The target is the polymer-forming cytoskeletal protein from Roseovarius.

Target sequence: MTDSVIEEDLIIEGNINASKGDLDIKGRVTGNVNAHAVKLHLKGSIDGELSAKIVTIEGKHKGSVQCDELTLTSTSDLNAKVAAQTMTTENGAKIAGTVKVTGKP

Starting nanobody, numbered sequentially along the chain: QVQLVESGGGLVQAGGSLRLSCVVSGSDFGYYNTGWYRQAPGKQRELVAAISSRGTTFYVDSVKGRFTISKDNAKKTVYLQMNSLKPEDTADYFCNLWNPRFPSGNVWGQGTQVTVSS

The two are predicted to dock like this:
């Protein structure tokens, strides 16, 4: 499986539609992101709505996230409205905002 | 005042090629991140390809291997080479320029229409 990577020096202001693919974000995105899986790397940031099945956050996210599985690593800084089925937080993760975790059906 | 003017759109048969140009006028340039976006009828404008000031590129999966983004700093122009065009590539194509001197952080052109017939 080939990953798509938004490298550290990329600044994207607009919507990214990669609904069938996995997306690694090391750069800065302002806008809505739609993918199958998203990993927001430590130096990366997203300001907007993030929608995917699987989301892992190491960096900064502001806005909203809607997904099935959310993982917040120890370095994550999430200021968002969260809607997920499952949520895993590592020791040290930062969360501000609202969280709705529905659980597995 | 900073203006972005896209050109090169048109009607093309599936499998054909087009080269879009985005010329920036009316300003001194600093560092640029640029990109091409597209908007099909009834859909949101979405990223197609981006290129950083250092030349690092990103392409969405639907255009990888078919489209190439490039720039010519001397001509203040950003290009999108579009090969193996498909009907689903039909959209208005917009260039975007990001520069820290812009009040909102980015500038958009008015767009150029690409129509791909089957």
């Amino acid at each position: 499986m080939t990953d798509s990577v938004i490298e550290e020096d990329l600044i994207i202001e607009g919507n990214i539609n990669a609904s069938k693919g996995d997306l690694d974000i090391k750069g800065r995105v302002t806008g809505n992101v739609n993918a199958h899986a998203v990993k927001l790397h430590l130096k990366g940031s997203i300001d907007g709505e993030l929608s995917a099945k699987i989301v892992t956050i190491e960096g900064k996210h502001k806005g909203s996230v809607q997904c099935d599985e959310l993982t917040l690593t120890s370095t994550s800084d999430l200021n968002a409205k969260v809607a997920a089925q499952t949520m895993t937080t590592e020791n040290g993760a930062k969360i501000a905002g609202t969280v709705k975790v529905t659980g597995k059906p | 005042q900073v203006q972005l003017v896209e050109s090169g759109g048109g009607l093309v048969q599936a499998g054909g090629s087009l080269r879009l140009s985005c010329v920036v006028s009316g300003s001194d340039f600093g560092y640029y991140n640029t990109g091409w976006y597209r908007q099909a009828p009834g859909k949101q404008r979405e990223l197609v390809a981006a290129i950083s000031s250092r030349g690092t590129t990103f392409y969405v999966d639907s255009v990888k291997g078919r489209f190439t983004i490039s720039k010519d700093n001397a001509k203040k122009t950003v290009y999108l080479q579009m090969n193996s065009l498909k009907p689903e590539d039909t959209a208005d194509y917009f260039c975007n320029l990001w520069n820290p001197r812009f009040p909102s952080g980015n500038v958009w052109g008015q767009g150029t229409q690409v129509t791909v017939s089957s």

Structures and outcomes here were all computed rather than measured, with each mutation judged from a predicted interface.

## Variant 1

The binder mutations S53->T in CDR2 and N106->P in CDR3 together outperformed the starting design in silico. Position 53 had no steady contact either way. N106 had hydrogen-bonded to target E13, whereas proline only rested against it. Elsewhere, binder E46 gained contact with target N17, and binder A50 with target I12. Proline may have stiffened the loop, but neither mutation was isolated. This became the running best.

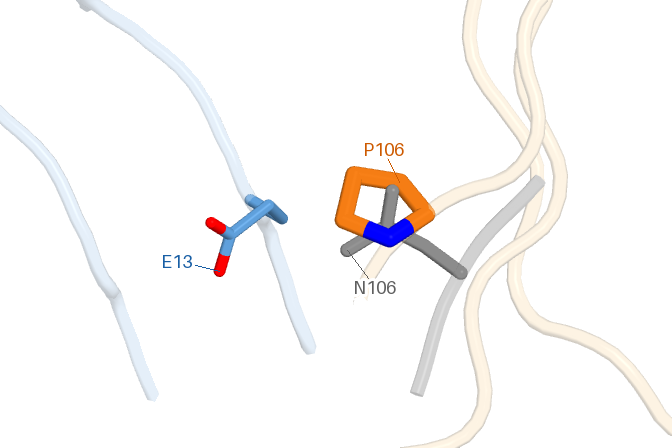
N106->P beside target E13, with the old side chain in gray, the new one in orange and target residues in blue. In every panel, a dashed line is a polar contact in that particular model; a bond that most other predictions lack is treated as absent in the text.

## Variant 2

S52->K in CDR2 was predicted to be strongly deleterious. The serine had hydrogen-bonded to target loop residue D9 and nestled against it and L10. With lysine, no reliable binding mode emerged. A positive charge looks attractive beside aspartate, so the long side chain probably did not fit.

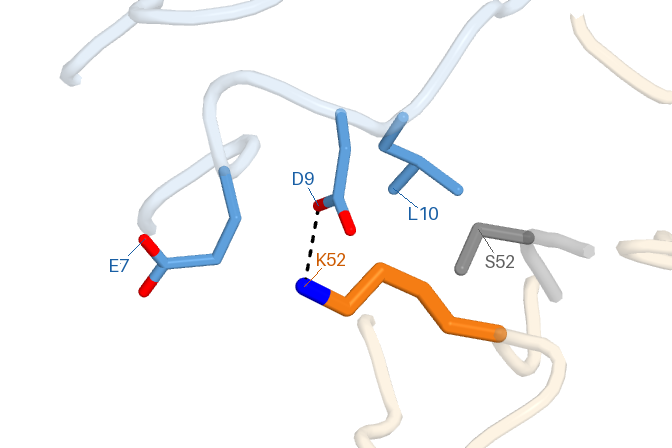
S52->K with target E7, D9 and L10.

## Variant 3

Combining S52->H and F58->M in CDR2 with W98->K in CDR3 underperformed badly in silico, leaving the complex uncertain. Besides removing the serine at target D9, it replaced the ring covering target S4, V5, I6 and L23, and the tryptophan lying on target I11 and E13. Any of these could have been responsible.

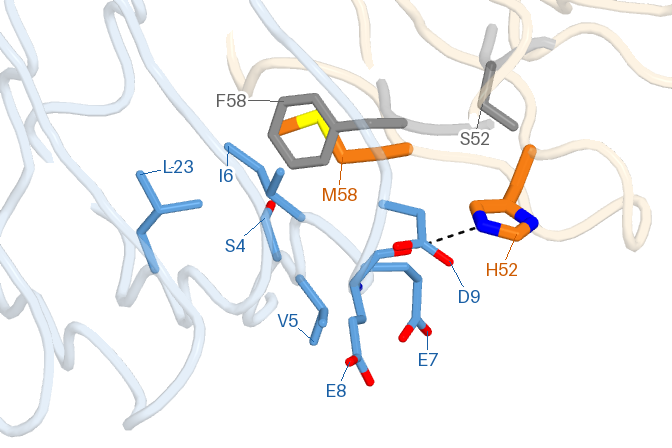
F58->M and S52->H with target S4 through D9 and L23.

## Variant 4

A50->L in CDR2 was strongly deleterious in the prediction. Alanine had sat against target I12, and the leucine variant could not be placed with confidence. Leucine suits isoleucine chemically, which suggests that the problem was space.

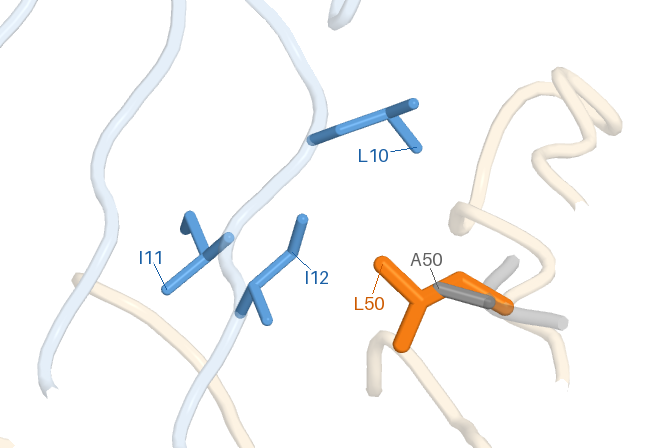
A50->L with target L10, I11 and I12.

## Variant 5

D28->N in CDR1 was predicted to be neutral. Neither side chain touched the target consistently, so removing the charge had little to act on. The running best was retained.

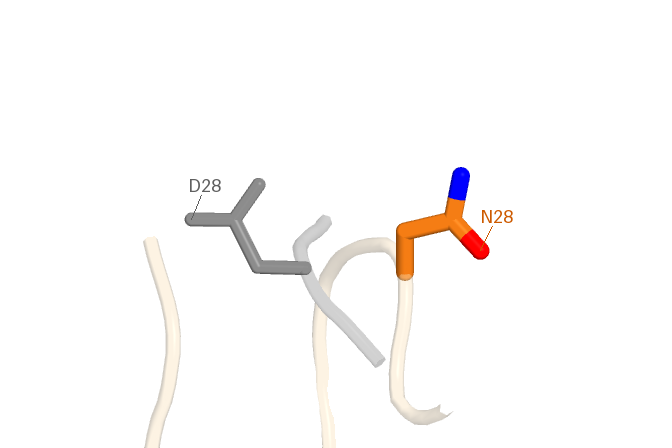
D28->N, with no target residue close enough to be drawn.

## Variant 6

S52->D and T56->D in CDR2, plus P100->S in CDR3, heavily underperformed the running best in silico. Binder S52 and T56 had both hydrogen-bonded to target D9, with T56 also against E7 and L10, while binder P100 had leaned on target I11 and R28. The variant had no dependable pose. Repulsion between the new aspartates and the acidic target loop is plausible, though the mutations were not separated.

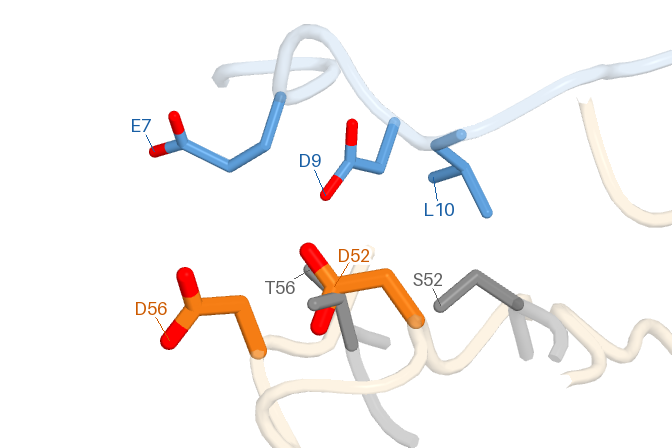
T56->D and S52->D with target E7, D9 and L10.

## Variant 7

T57->E in CDR2, with W98->K and P106->H in CDR3, was predicted to be deleterious. Position 57 only grazed target L10 before and after. K98 gave up tryptophan's packing on target I11 and E13 and put a positive charge near target R28, the likeliest cost. H106 restored a hydrogen bond to target E13 without rescuing the combination, and binder A50 lost its packing on target I12.

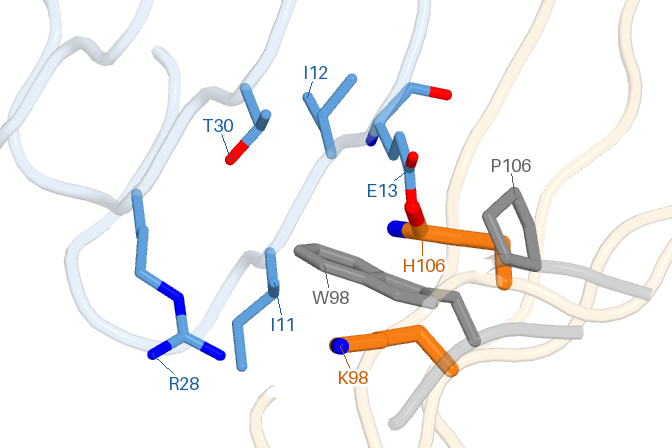
W98->K and P106->H with target I11, I12, E13 and R28.

## Variant 8

N33->D in CDR1 came out neutral in silico and was not kept. Aspartate preserved the contact with target I11 and added a hydrogen bond to its backbone. The cost of burying a charge may have offset that bond.

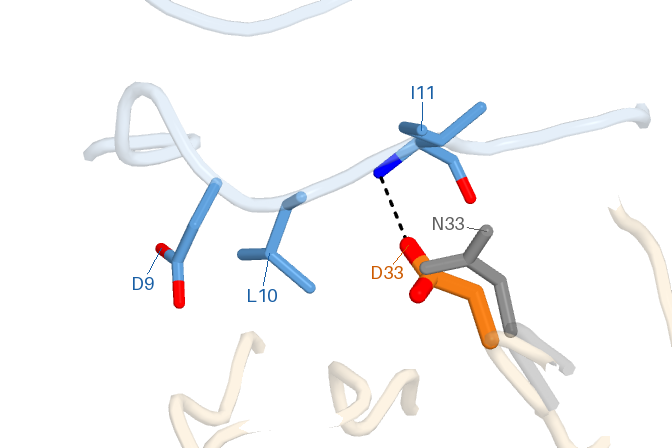
N33->D with target D9, L10 and I11.

## Variant 9

N33->Y was also predicted to be neutral. Tyrosine lay against target I11 as asparagine had, so this position apparently had room for a ring but gained nothing from it.

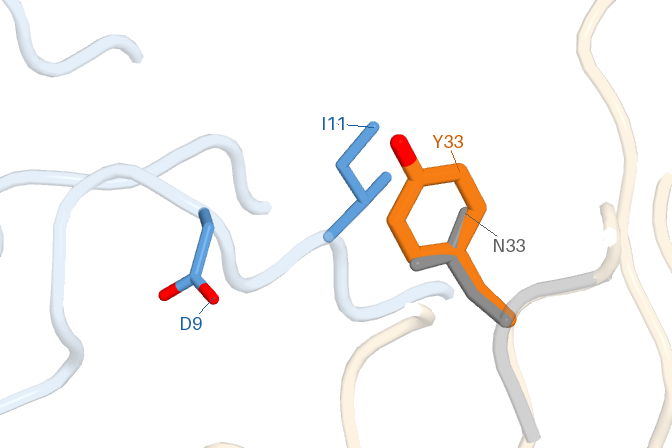
N33->Y with target D9 and I11.

## Variant 10

Pairing the CDR1 mutations D28->N and N33->D performed about as well as the running best in silico. Binder N28 stayed off the interface, and D33 again touched target I11 and bonded to its backbone. Neither mutation was carried forward.

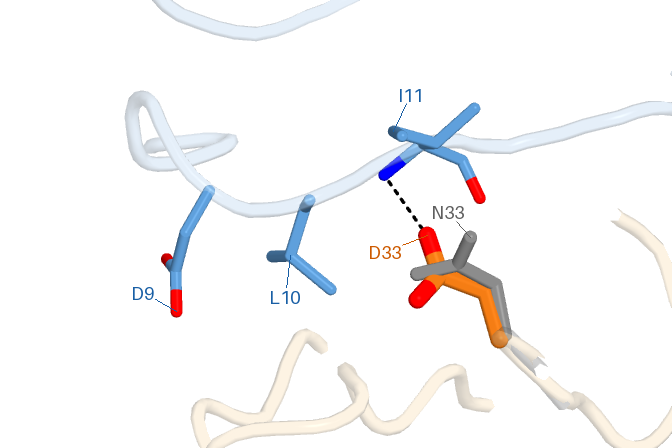
N33->D with target D9, L10 and I11.

## Variant 11

N33->Y in CDR1, with S52->Q and F58->W in CDR2, was predicted to be severely deleterious. The original residues had engaged target I11, D9 and the strand around V5, respectively, but the variant found no convincing pose. Since Y33 alone was tolerated, the bulkier residues at 52 and 58 were the main suspects.

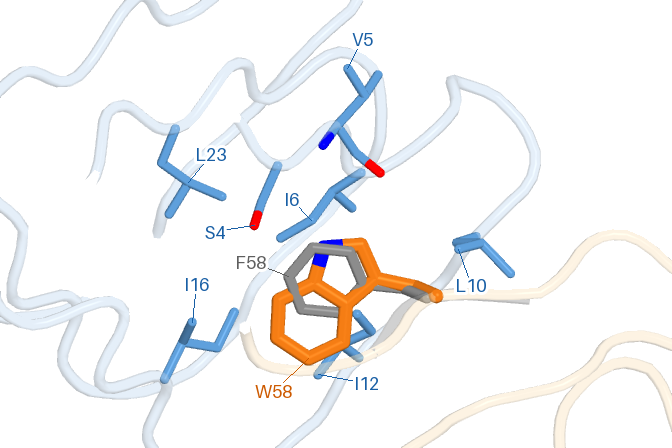
F58->W with target S4, V5, I6 and L23.

## Variant 12

W98->I in CDR3 outperformed the running best by a wide margin in silico. Tryptophan had covered target I11 and E13, and isoleucine kept both while also reaching I12. A compact, branched hydrophobe probably fitted this strand more closely than the broad indole. As a single mutation, it earned the credit, and the variant became the running best.

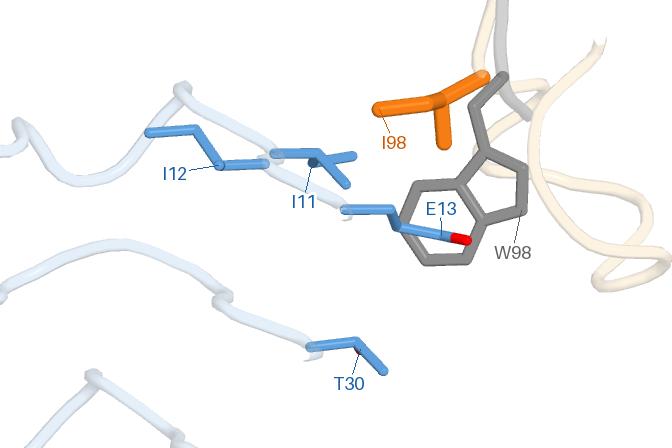
W98->I with target I11, I12, E13 and T30.

## Variant 13

N33->I and T34->A in CDR1, together with Y59->I in CDR2, were predicted to be beneficial. I33 extended the packing from target I11 to L10. Position 34 still had no steady contact, and I59 just brushed target S4. Meanwhile, binder A50 loosened from target I12, and binder T56 from target L10. The added hydrophobic contact at 33 is an appealing explanation, but it was not tested alone. All three mutations entered the running best.

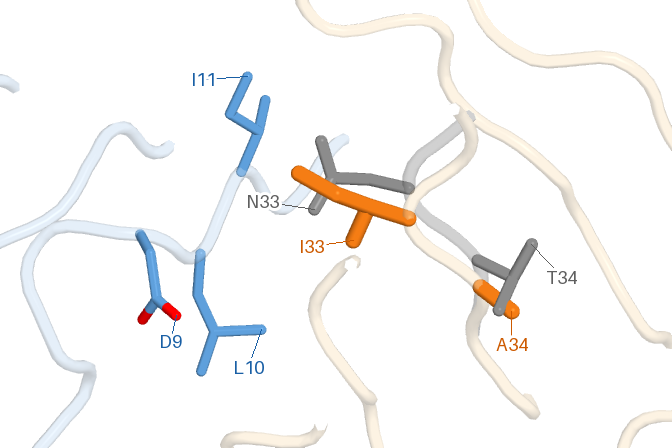
N33->I and T34->A with target D9, L10 and I11.

## Variant 14

In silico, A50->D in CDR2 underperformed drastically. Alanine had only lightly touched target L10 and I12, yet aspartate left no trustworthy complex. Like leucine, it may have been too large, and it also brought a charge into a hydrophobic spot.

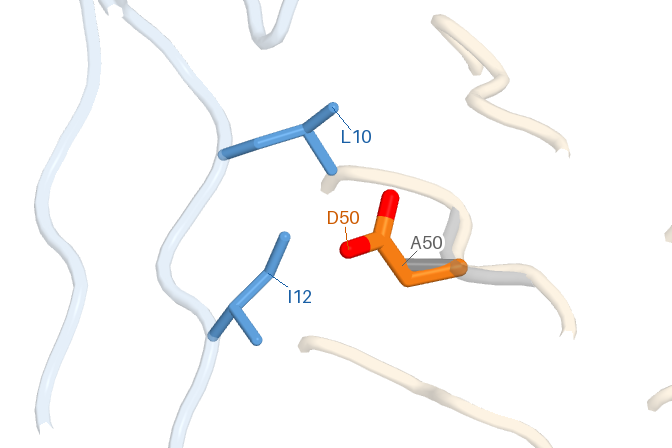
A50->D, laid onto the earlier design's pose, with target L10 and I12.

## Variant 15

The predicted effect of P100->R in CDR3 was neutral. Proline had skimmed target I11 and R28, and arginine skimmed D9 and I11 without forming a salt bridge. The position seemed peripheral, and proline stayed.

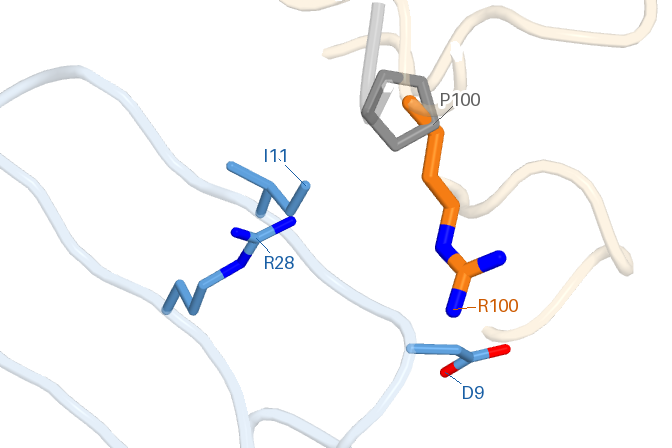
P100->R with target D9, I11 and R28.

## Variant 16

I33->V in CDR1, R54->S in CDR2 and I98->L in CDR3 together underperformed the running best in silico. V33 made only glancing contact with target D9, L10 and I11, and S54 replaced the salt bridge to target D9 with a hydrogen bond. L98 kept the same partners as isoleucine, while binder P100 settled onto target I11. The weakened contacts at 33 and 54 could each have contributed.

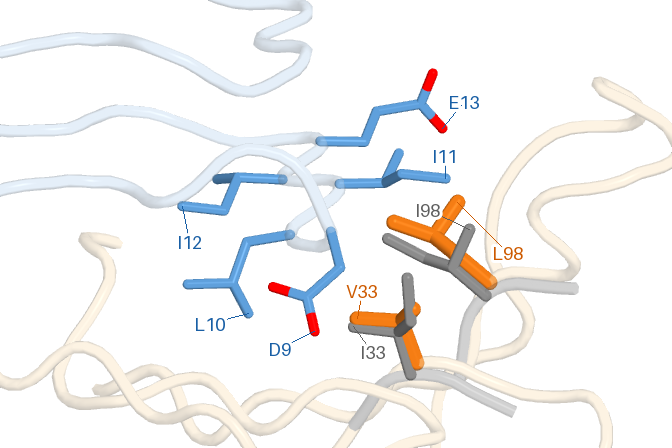
I98->L and I33->V with target D9 through E13.

## Variant 17

S52->N and F58->W in CDR2, with P106->H in CDR3, were predicted to be highly deleterious. They replaced the residues on target D9, the V5 strand and E13, and no reliable arrangement was found. H106 had allowed a pose in variant 7, so crowding at 52 or 58 again seemed more likely.

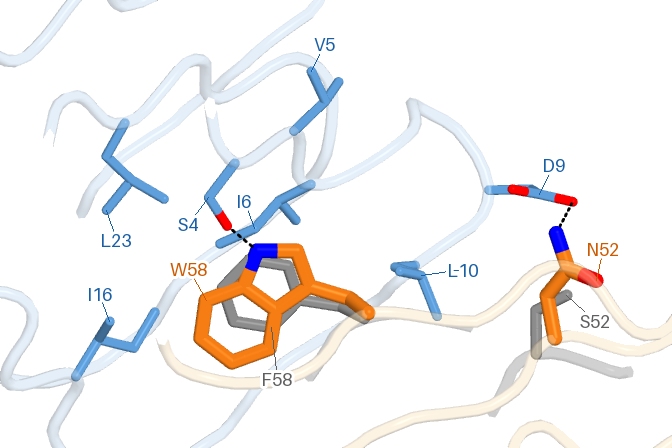
F58->W and S52->N with target S4, V5, I6, D9 and L23.

## Variant 18

I33->T in CDR1, S52->A in CDR2 and N96->T in CDR3 greatly underperformed in silico. This time a pose survived. A52 still packed against target D9 and L10 but could not hydrogen-bond, T33 only grazed target D9 and I11, and T96 lost a faint contact with target E13. Binder E46 also left target N17. The result suggested that small size preserved the fit at 52 while the hydroxyl added something more, although the other mutations may have shared the blame.

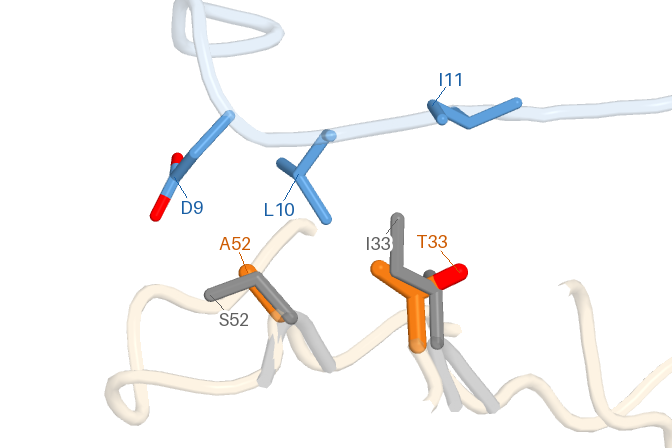
S52->A and I33->T with target D9, L10 and I11.

## What the target wants

The overall best was variant 13, which far outperformed the start in silico and had a confidently predicted interface. It carried N33->I, T34->A, S53->T, Y59->I, W98->I and N106->P.

Final sequence: QVQLVESGGGLVQAGGSLRLSCVVSGSDFGYYIAGWYRQAPGKQRELVAAISTRGTTFIVDSVKGRFTISKDNAKKTVYLQMNSLKPEDTADYFCNLINPRFPSGPVWGQGTQVTVSS

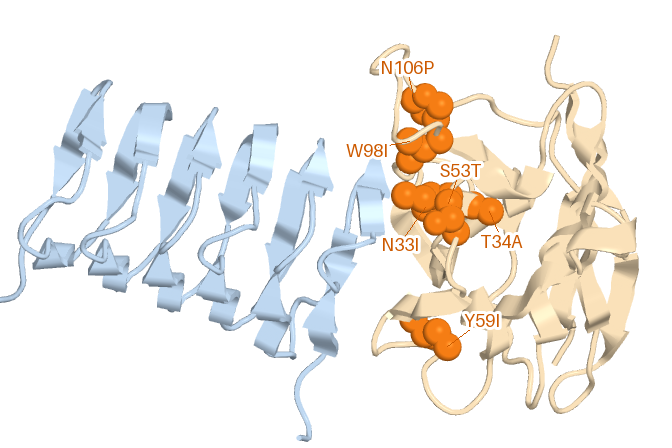
The final complex, with the target in pale blue, the binder in pale orange and side chains that differ from the start as orange spheres.

The predictions favor branched hydrophobic side chains along the target strand from L10 to E13. Binder I98 has the clearest support, and I33 was beneficial as part of a combination. Extra hydrogen bonds from binder positions 33 and 106 brought no evident gain.

At the acidic target loop around D9, they favor the hydroxyls of binder S52 and T56 and the positive charge of R54. Binder F58 covers target S4, V5, I6 and L23, although its replacements were never tested apart from mutations at 52. Framework residues complete the modelled interface: binder Y37 bonds to the backbone of target E13, binder R45 and L47 use their backbones to bond to target N15, L47 also covers target I12 and I16, and binder E46 meets target N17.

Above all, the predictions argue against anything larger than alanine at binder position 50 or serine at 52. More tentatively, they disfavor acidic residues facing target D9 and a positive charge at binder position 98, near target R28.